Designing a minibinder against a DUF4352 protein

The target is a DUF4352 domain-containing protein from Plantactinospora, and the sequence used may be one domain of it. Its site consists of an exposed strand, a short neighboring helix and nearby loops. All structures and binding outcomes described here come from computation, not measurement.

Target sequence: MAADSKPLPGSTLPGTKLKFGQEAVITVGVGPGRSLVGLTVTGVERGTAEDLEVVRASVPTVGDRPVGSLYFVKAVLENKDGRHFDSSYSGPLLRGTTESGEDAAALRLAFIEIGLLNCPMGAPPPPEFSTRGGRRDHCQIVFSSPANPVTSVGFQAESGKPDITWE

Starting binder, 81 residues: GITIDVEIVEQPDGSLVVYFFVTADDDSRENLREVRRLVRRQARDIWREAGRPVTVIVDIRFKNGDILVYFLSENDPDDDN

Modelled complex:
Amino acid sequence: MAADSKPLPGSTLPGTKLKFGQEAVITVGVGPGRSLVGLTVTGVERGTAEDLEVVRASVPTVGDRPVGSLYFVKAVLENKDGRHFDSSYSGPLLRGTTESGEDAAALRLAFIEIGLLNCPMGAPPPPEFSTRGGRRDHCQIVFSSPANPVTSVGFQAESGKPDITWE
Amino acid sequence: GITIDVEIVEQPDGSLVVYFFVTADDDSRENLREVRRLVRRQARDIWREAGRPVTVIVDIRFKNGDILVYFLSENDPDDDN
């Protein structure tokens, strides 16, 4: 019981700084149902005007954000334990940090997926992900301004500053 | 605080989409649970009285600019205890 909030053995140490393409191991879930997932952030892409229109159609409160404010944090997940992941698991929240050092606002979805081909955020895991070594793409939508691009990415197990970063 | 604004939109097929536009300070477990409780109570009245299919969407904006969006189902399990 006392270890429910702590990372499982095998998780990447807090404070670790990685390059894009390098894998971290994170703890997913709460309590005795926790499992290990490999998380490899591969990069950040700027969304197009067309991408923004698709997002705006799904999330009206995105509002009047300008073209070029949309960024995609691209990652790959690997199931380390072979535990089952049902349709409710859409992947970890990833945070963007901008060139100026500011936190990018994140879009979060529960039980909703965005119909973007190049960033299908919210999509349920495919069945093969529920096997040991199973993989899936993961994408996190974040927002900044066109002039202040997102250049690094973080994962945090708890609220606050990211425990693991990529750049 | 939590603020809630409701917008009801009729679809071409006659069904309704009900948006609950919410602001909250942060995504603490307490705030998220309270939002769900408040919205579900109002949504229940709408589901009861609508007489047509109703989709309920909750859209929460936090002080840090993050946005959380989810569907609220009439028969979802209550996991707020």

The binder's fourth strand pairs with the target's strand, I67 and V69 making backbone hydrogen bonds to target A106, R108 and A110. Binder D27 and D66 form salt bridges with target R108 and R95, respectively, while the binder's second and third strands meet the helix at target P60 and T61.

Each mutant is compared with the parent, the best design so far. Mutations are always in the binder, and the residues they touch are always the target's.

We begin with R61F and F71L. R61, on the third strand, only grazes T61, while F71, on the fourth, packs against I112. The pair is predicted to improve binding and becomes the parent. F61 rests on T61 and R65, and L71 keeps I112 while adding a backbone hydrogen bond to A110. Longer strand pairing may help, as may removing a positive charge near target R65, but the two effects are not separated here.

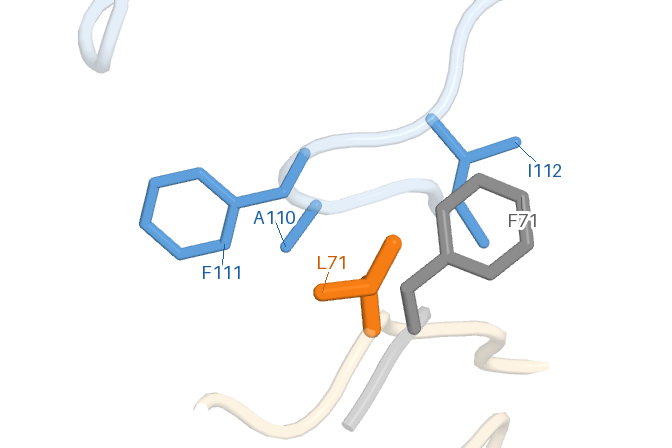
F71L beside target A110, F111 and I112, with the old side chain gray, the new one orange and the target's residues blue. In every panel, a dashed line is a polar contact in that particular model; the text goes by what most predictions agree on, which may be fewer bonds.

Next come Y19D and D27E. Y19, on the second strand, lies against P60, and D27, in a loop, both packs on R108 and pairs with its charge. This mutant is inferior by the score. D19 hardly reaches P60, and E27 keeps the salt bridge without the packing. Binder L71 also loses its bond to A110. Aspartate is probably a poor substitute for a ring against proline, though either mutation could be responsible.

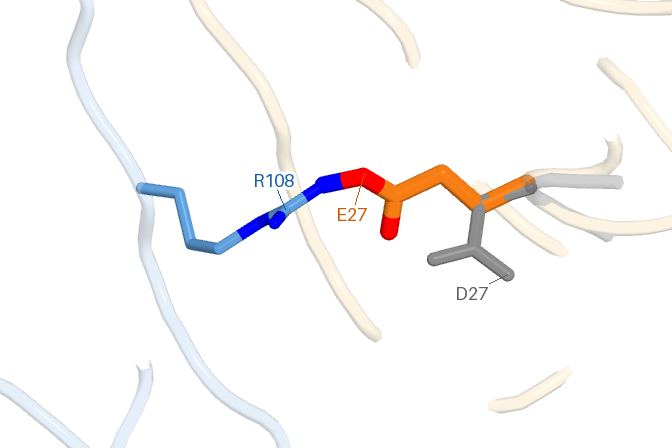
D27E and target R108.

T23D alters a second-strand residue with no steady target contact, and F61R replaces the ring on T61 and R65. Predicted binding is essentially unchanged, so the parent stays. D23 still has no steady partner. R61 hydrogen-bonds to the T61 backbone and forms a salt bridge with D64, perhaps offsetting its closeness to the positive R65. This suggests that F71L supplied much of the earlier gain, although T23D clouds the comparison.

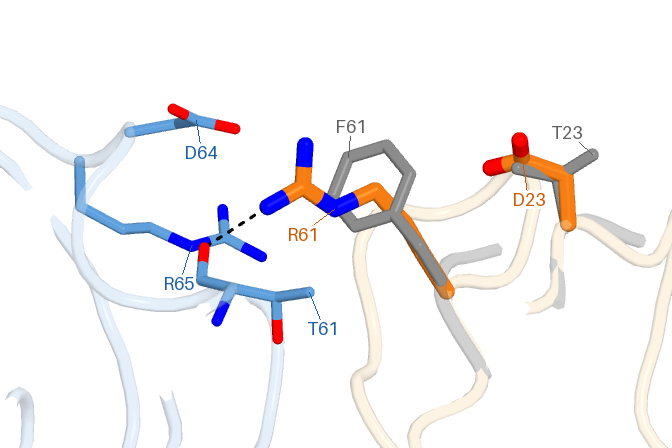
F61R and T23D, shown with target T61, D64 and R65.

F61V changes the same ring, together with Y70N, whose fourth-strand tyrosine packs on A110. The mutant is about level with the parent by the score and is not kept. V61 retains T61 but not R65, and N70 still touches A110. Neither aromatic ring appears essential in this parent.

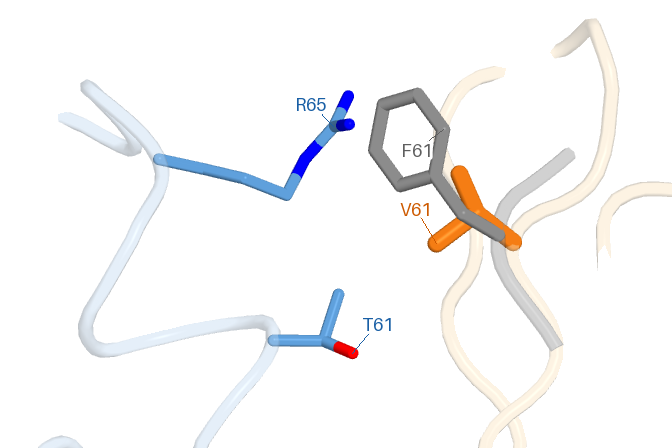
F61V near target T61 and R65.

Now consider F21I and Y70L. In the parent, second-strand F21 leans on P60 and Y70 on A110. Together the mutations are expected to enhance affinity, and both are carried forward in a new parent. I21 packs on T61, and L70 reaches F111 as well as A110. Binder Y19 and D59 gain packing on T61, and binder F61 on V62, although a few other contacts drop away. The smaller hydrophobic side chains may let the sheet settle against the helix, but neither can be credited alone.

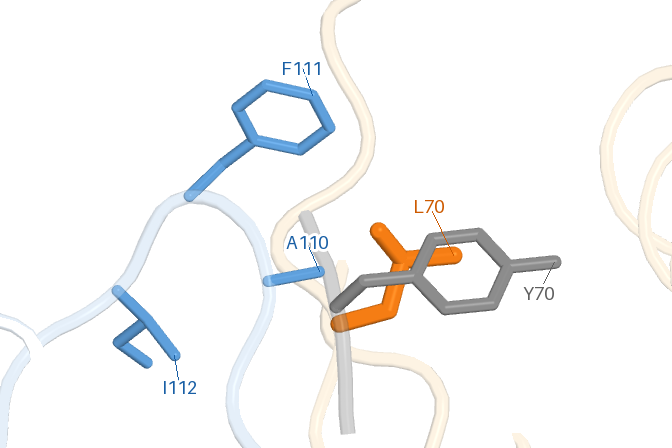
Y70L with target A110, F111 and I112.

D59E lengthens a third-strand residue that packs on and hydrogen-bonds to T61, while L68M replaces a fourth-strand leucine touching R108 and L109. The combination is predicted to impair binding. E59 keeps its hold on T61 and adds V59, but M68 loses L109, and binder Y19 and F61 give up contacts around the helix. The longer, more flexible side chains may disturb a close fit.

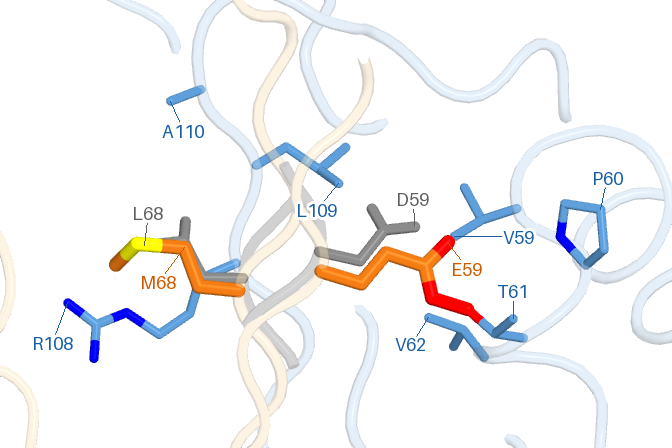
D59E and L68M against target residues V59 to V62 and R108 to A110.

Another mutant joins D27E with F61Y. D27 sits against R108, and F61 now covers T61, V62 and R65. Expected affinity falls sharply. E27 again keeps only the salt bridge, and binder D66 loses the packing and salt bridge it makes with R108 in this parent. Y61 packs on and hydrogen-bonds to R65 but leaves T61 and V62. One new hydrogen bond seems poor compensation for loosening both parts of the site.

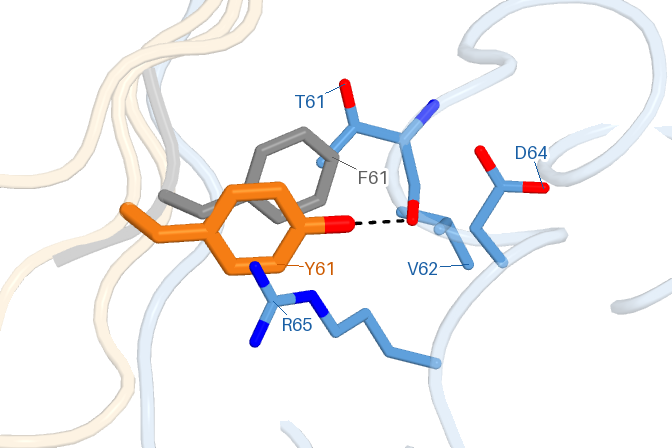
F61Y among target T61, V62, D64 and R65.

I67Y and V69I change the middle of the paired strand. Besides their backbone bonds, I67 packs on L107 and F143, and V69 on V59, L109 and I112. The result is far inferior by the score. No reliable bound arrangement emerges, so there are no new contacts to read. Extra bulk in these hydrophobic spaces plausibly keeps the two strands from meeting.

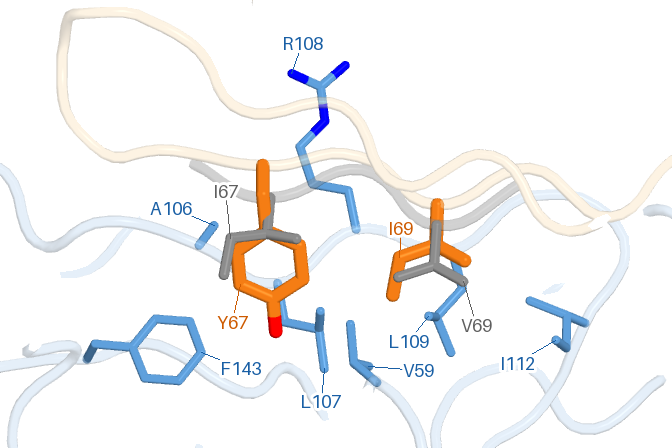
I67Y and V69I overlaid on the parent's pose, with target V59, A106 to L109, I112 and F143.

V69I is also tried with I21S, so the valine on V59, L109 and I112 changes along with the isoleucine on T61. This pair is expected to reduce affinity. I69 keeps the valine's contacts and adds L107, S21 still touches T61, and binder D59 shifts its packing from T61 to V59. The contacts offer little explanation, though serine presents less nonpolar surface. Since isoleucine can be accommodated at 69, I67Y is the likelier source of the previous disruption.

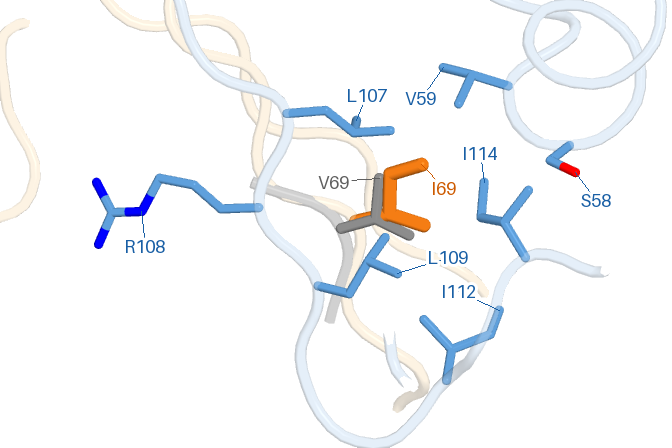
V69I surrounded by target residues including V59, L107, L109 and I112.

Take F61R with L71I. F61 packs on T61, V62 and R65, while L71 packs on F111 and bonds to the A110 backbone. The prediction is that they impair binding. R61 keeps T61 and sits near the like charge of R65, this time without a salt bridge to D64. I71 touches I112 but loses both of the leucine's contacts. Uncompensated repulsion and shorter strand pairing could each contribute.

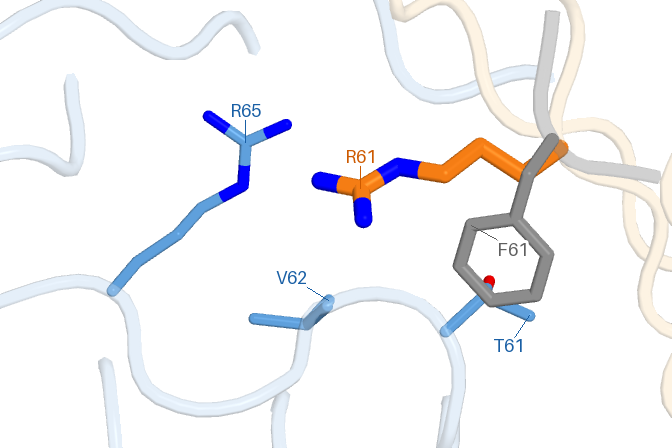
F61R beside target T61, V62 and R65.

F61L and L71F exchange the side chains of those same two residues, one on the helix and the other at A110 and F111. By the score, the mutant is inferior. L61 loses V62, and F71 keeps the backbone bond but not the packing on F111. Binder Y19 and I21 also come off T61. Hydrophobicity alone is apparently not enough, and shape matters at one or both positions.

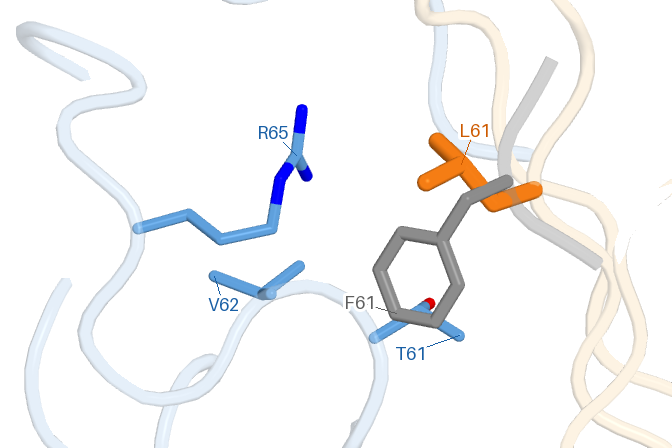
F61L with target T61, V62 and R65.

In the mutant D27F, L68E, both original residues touch R108, the aspartate through a salt bridge and packing, and the leucine also reaches L109. It is predicted to impair binding severely. F27 packs on R108 but cannot pair with its charge. E68 packs there too, forms no replacement salt bridge and loses L109. The inference is that an acid must be properly placed to help, and merely being near an arginine is insufficient.

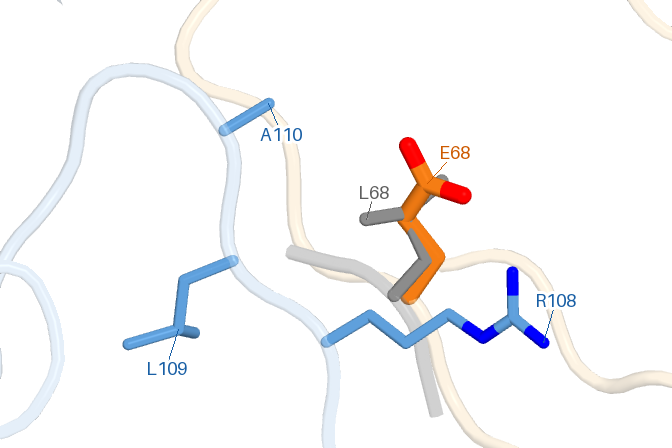
L68E next to target R108, L109 and A110.

F61N replaces the ring on the helix, and D66W replaces a fourth-strand aspartate that forms salt bridges with R95 and R108 and hydrogen-bonds to the A106 backbone. These mutations are expected to reduce affinity greatly. The binder cannot be placed on the target with confidence. Position 61 has accepted other residues without losing the pose, so suspicion falls mainly on the bulky, neutral tryptophan, which cannot make either salt bridge.

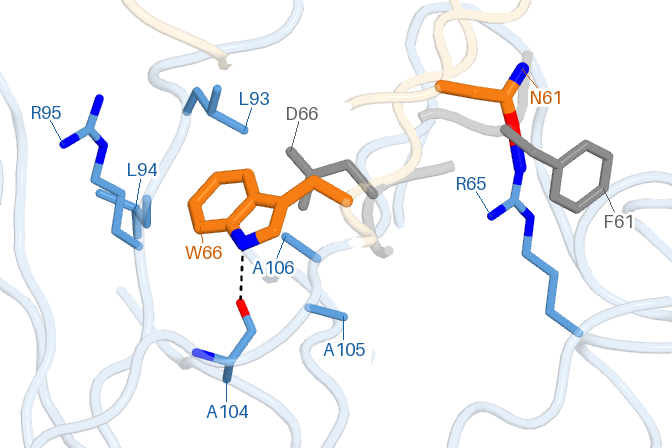
D66W and F61N, with target R65, L93 to R95 and A104 to A106.

N64Y alters a loop residue that just brushes R95 and A105, and L70F alters the leucine on A110 and F111. The mutant proves inferior by the score. Y64 gains a hydrogen bond to R108, but F70 touches only A110, and binder L68 loses L109. Like the original tyrosine, phenylalanine misses F111, suggesting that leucine fits this spot better than a ring.

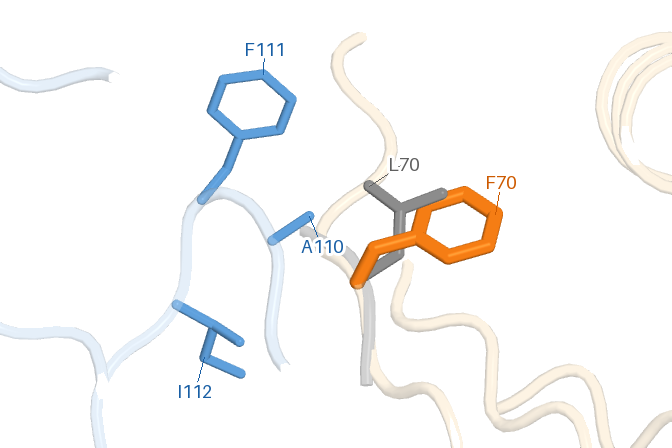
L70F alongside target A110, F111 and I112.

D27E and L68K again change the aspartate on R108 and the leucine on R108 and L109. A large reduction in affinity is expected. E27 keeps only its salt bridge, K68 loses L109, and binder Y19 and F61 lose contacts around the helix. Lysine also brings a positive charge beside the arginine, which is probably unfavorable. All three mutants containing D27E are inferior by the score, though none tests it alone.

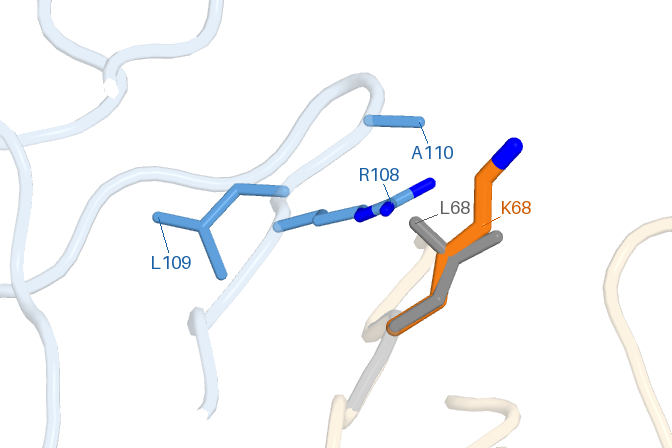
L68K near target R108, L109 and A110.

D27G and D66T replace the aspartate paired with R108 and the one paired with both R95 and R108. Together they are predicted to impair binding heavily. The modelled complex has no dependable pose. Neither replacement is bulky, so the loss of charge pairing is a likelier cause than crowding, although glycine may also loosen the binder's loop.

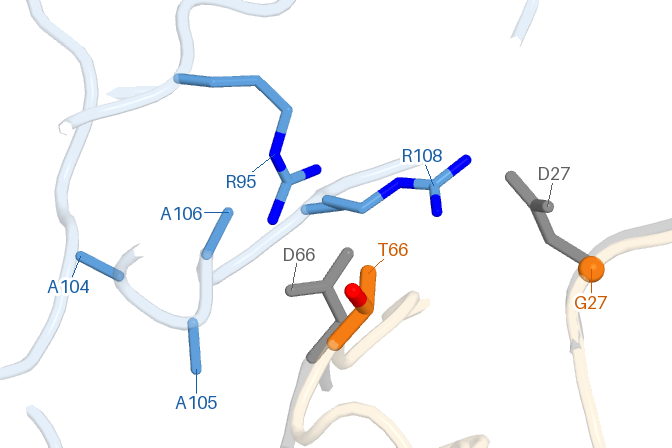
D27G and D66T overlaid on the parent's pose, with target R95, A104 to A106 and R108.

The best design overall carries F21I, R61F, Y70L and F71L. It is far superior to the starting binder by the score, and its interface is predicted with confidence.

Final binder: GITIDVEIVEQPDGSLVVYFIVTADDDSRENLREVRRLVRRQARDIWREAGRPVTVIVDIFFKNGDILVLLLSENDPDDDN

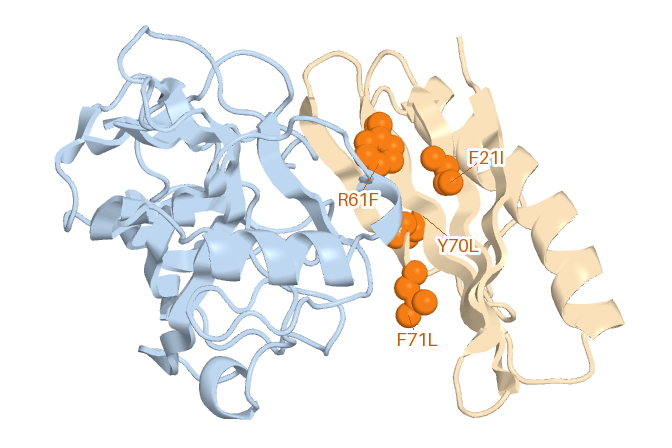
The final complex, with the target pale blue, the binder pale orange and the side chains that differ from the start shown as orange spheres.

The predictions favor a binder that pairs its backbone with target A106, R108 and A110, using positions 67, 69 and 71. Along that strand they favor aliphatic side chains: I67 against target L107 and F143, V69 against target V59, L109 and I112, and leucines at 68, 70 and 71 covering target R108 to F111. Aspartates at binder positions 27 and 66 suit the target's R108 and R95. At the target's helix, the preferred set is binder Y19, I21 and F61 for packing, with D59 hydrogen-bonding to target T61, though position 61 shows some tolerance.

Because the mutations come in pairs, individual preferences remain inferences. With that caution, the predictions argue against removing or lengthening the aspartates at 27 and 66, adding bulk at 67 or 69, putting a charge at 68, returning rings to 70 or 71, and placing small polar residues at 19 or 21.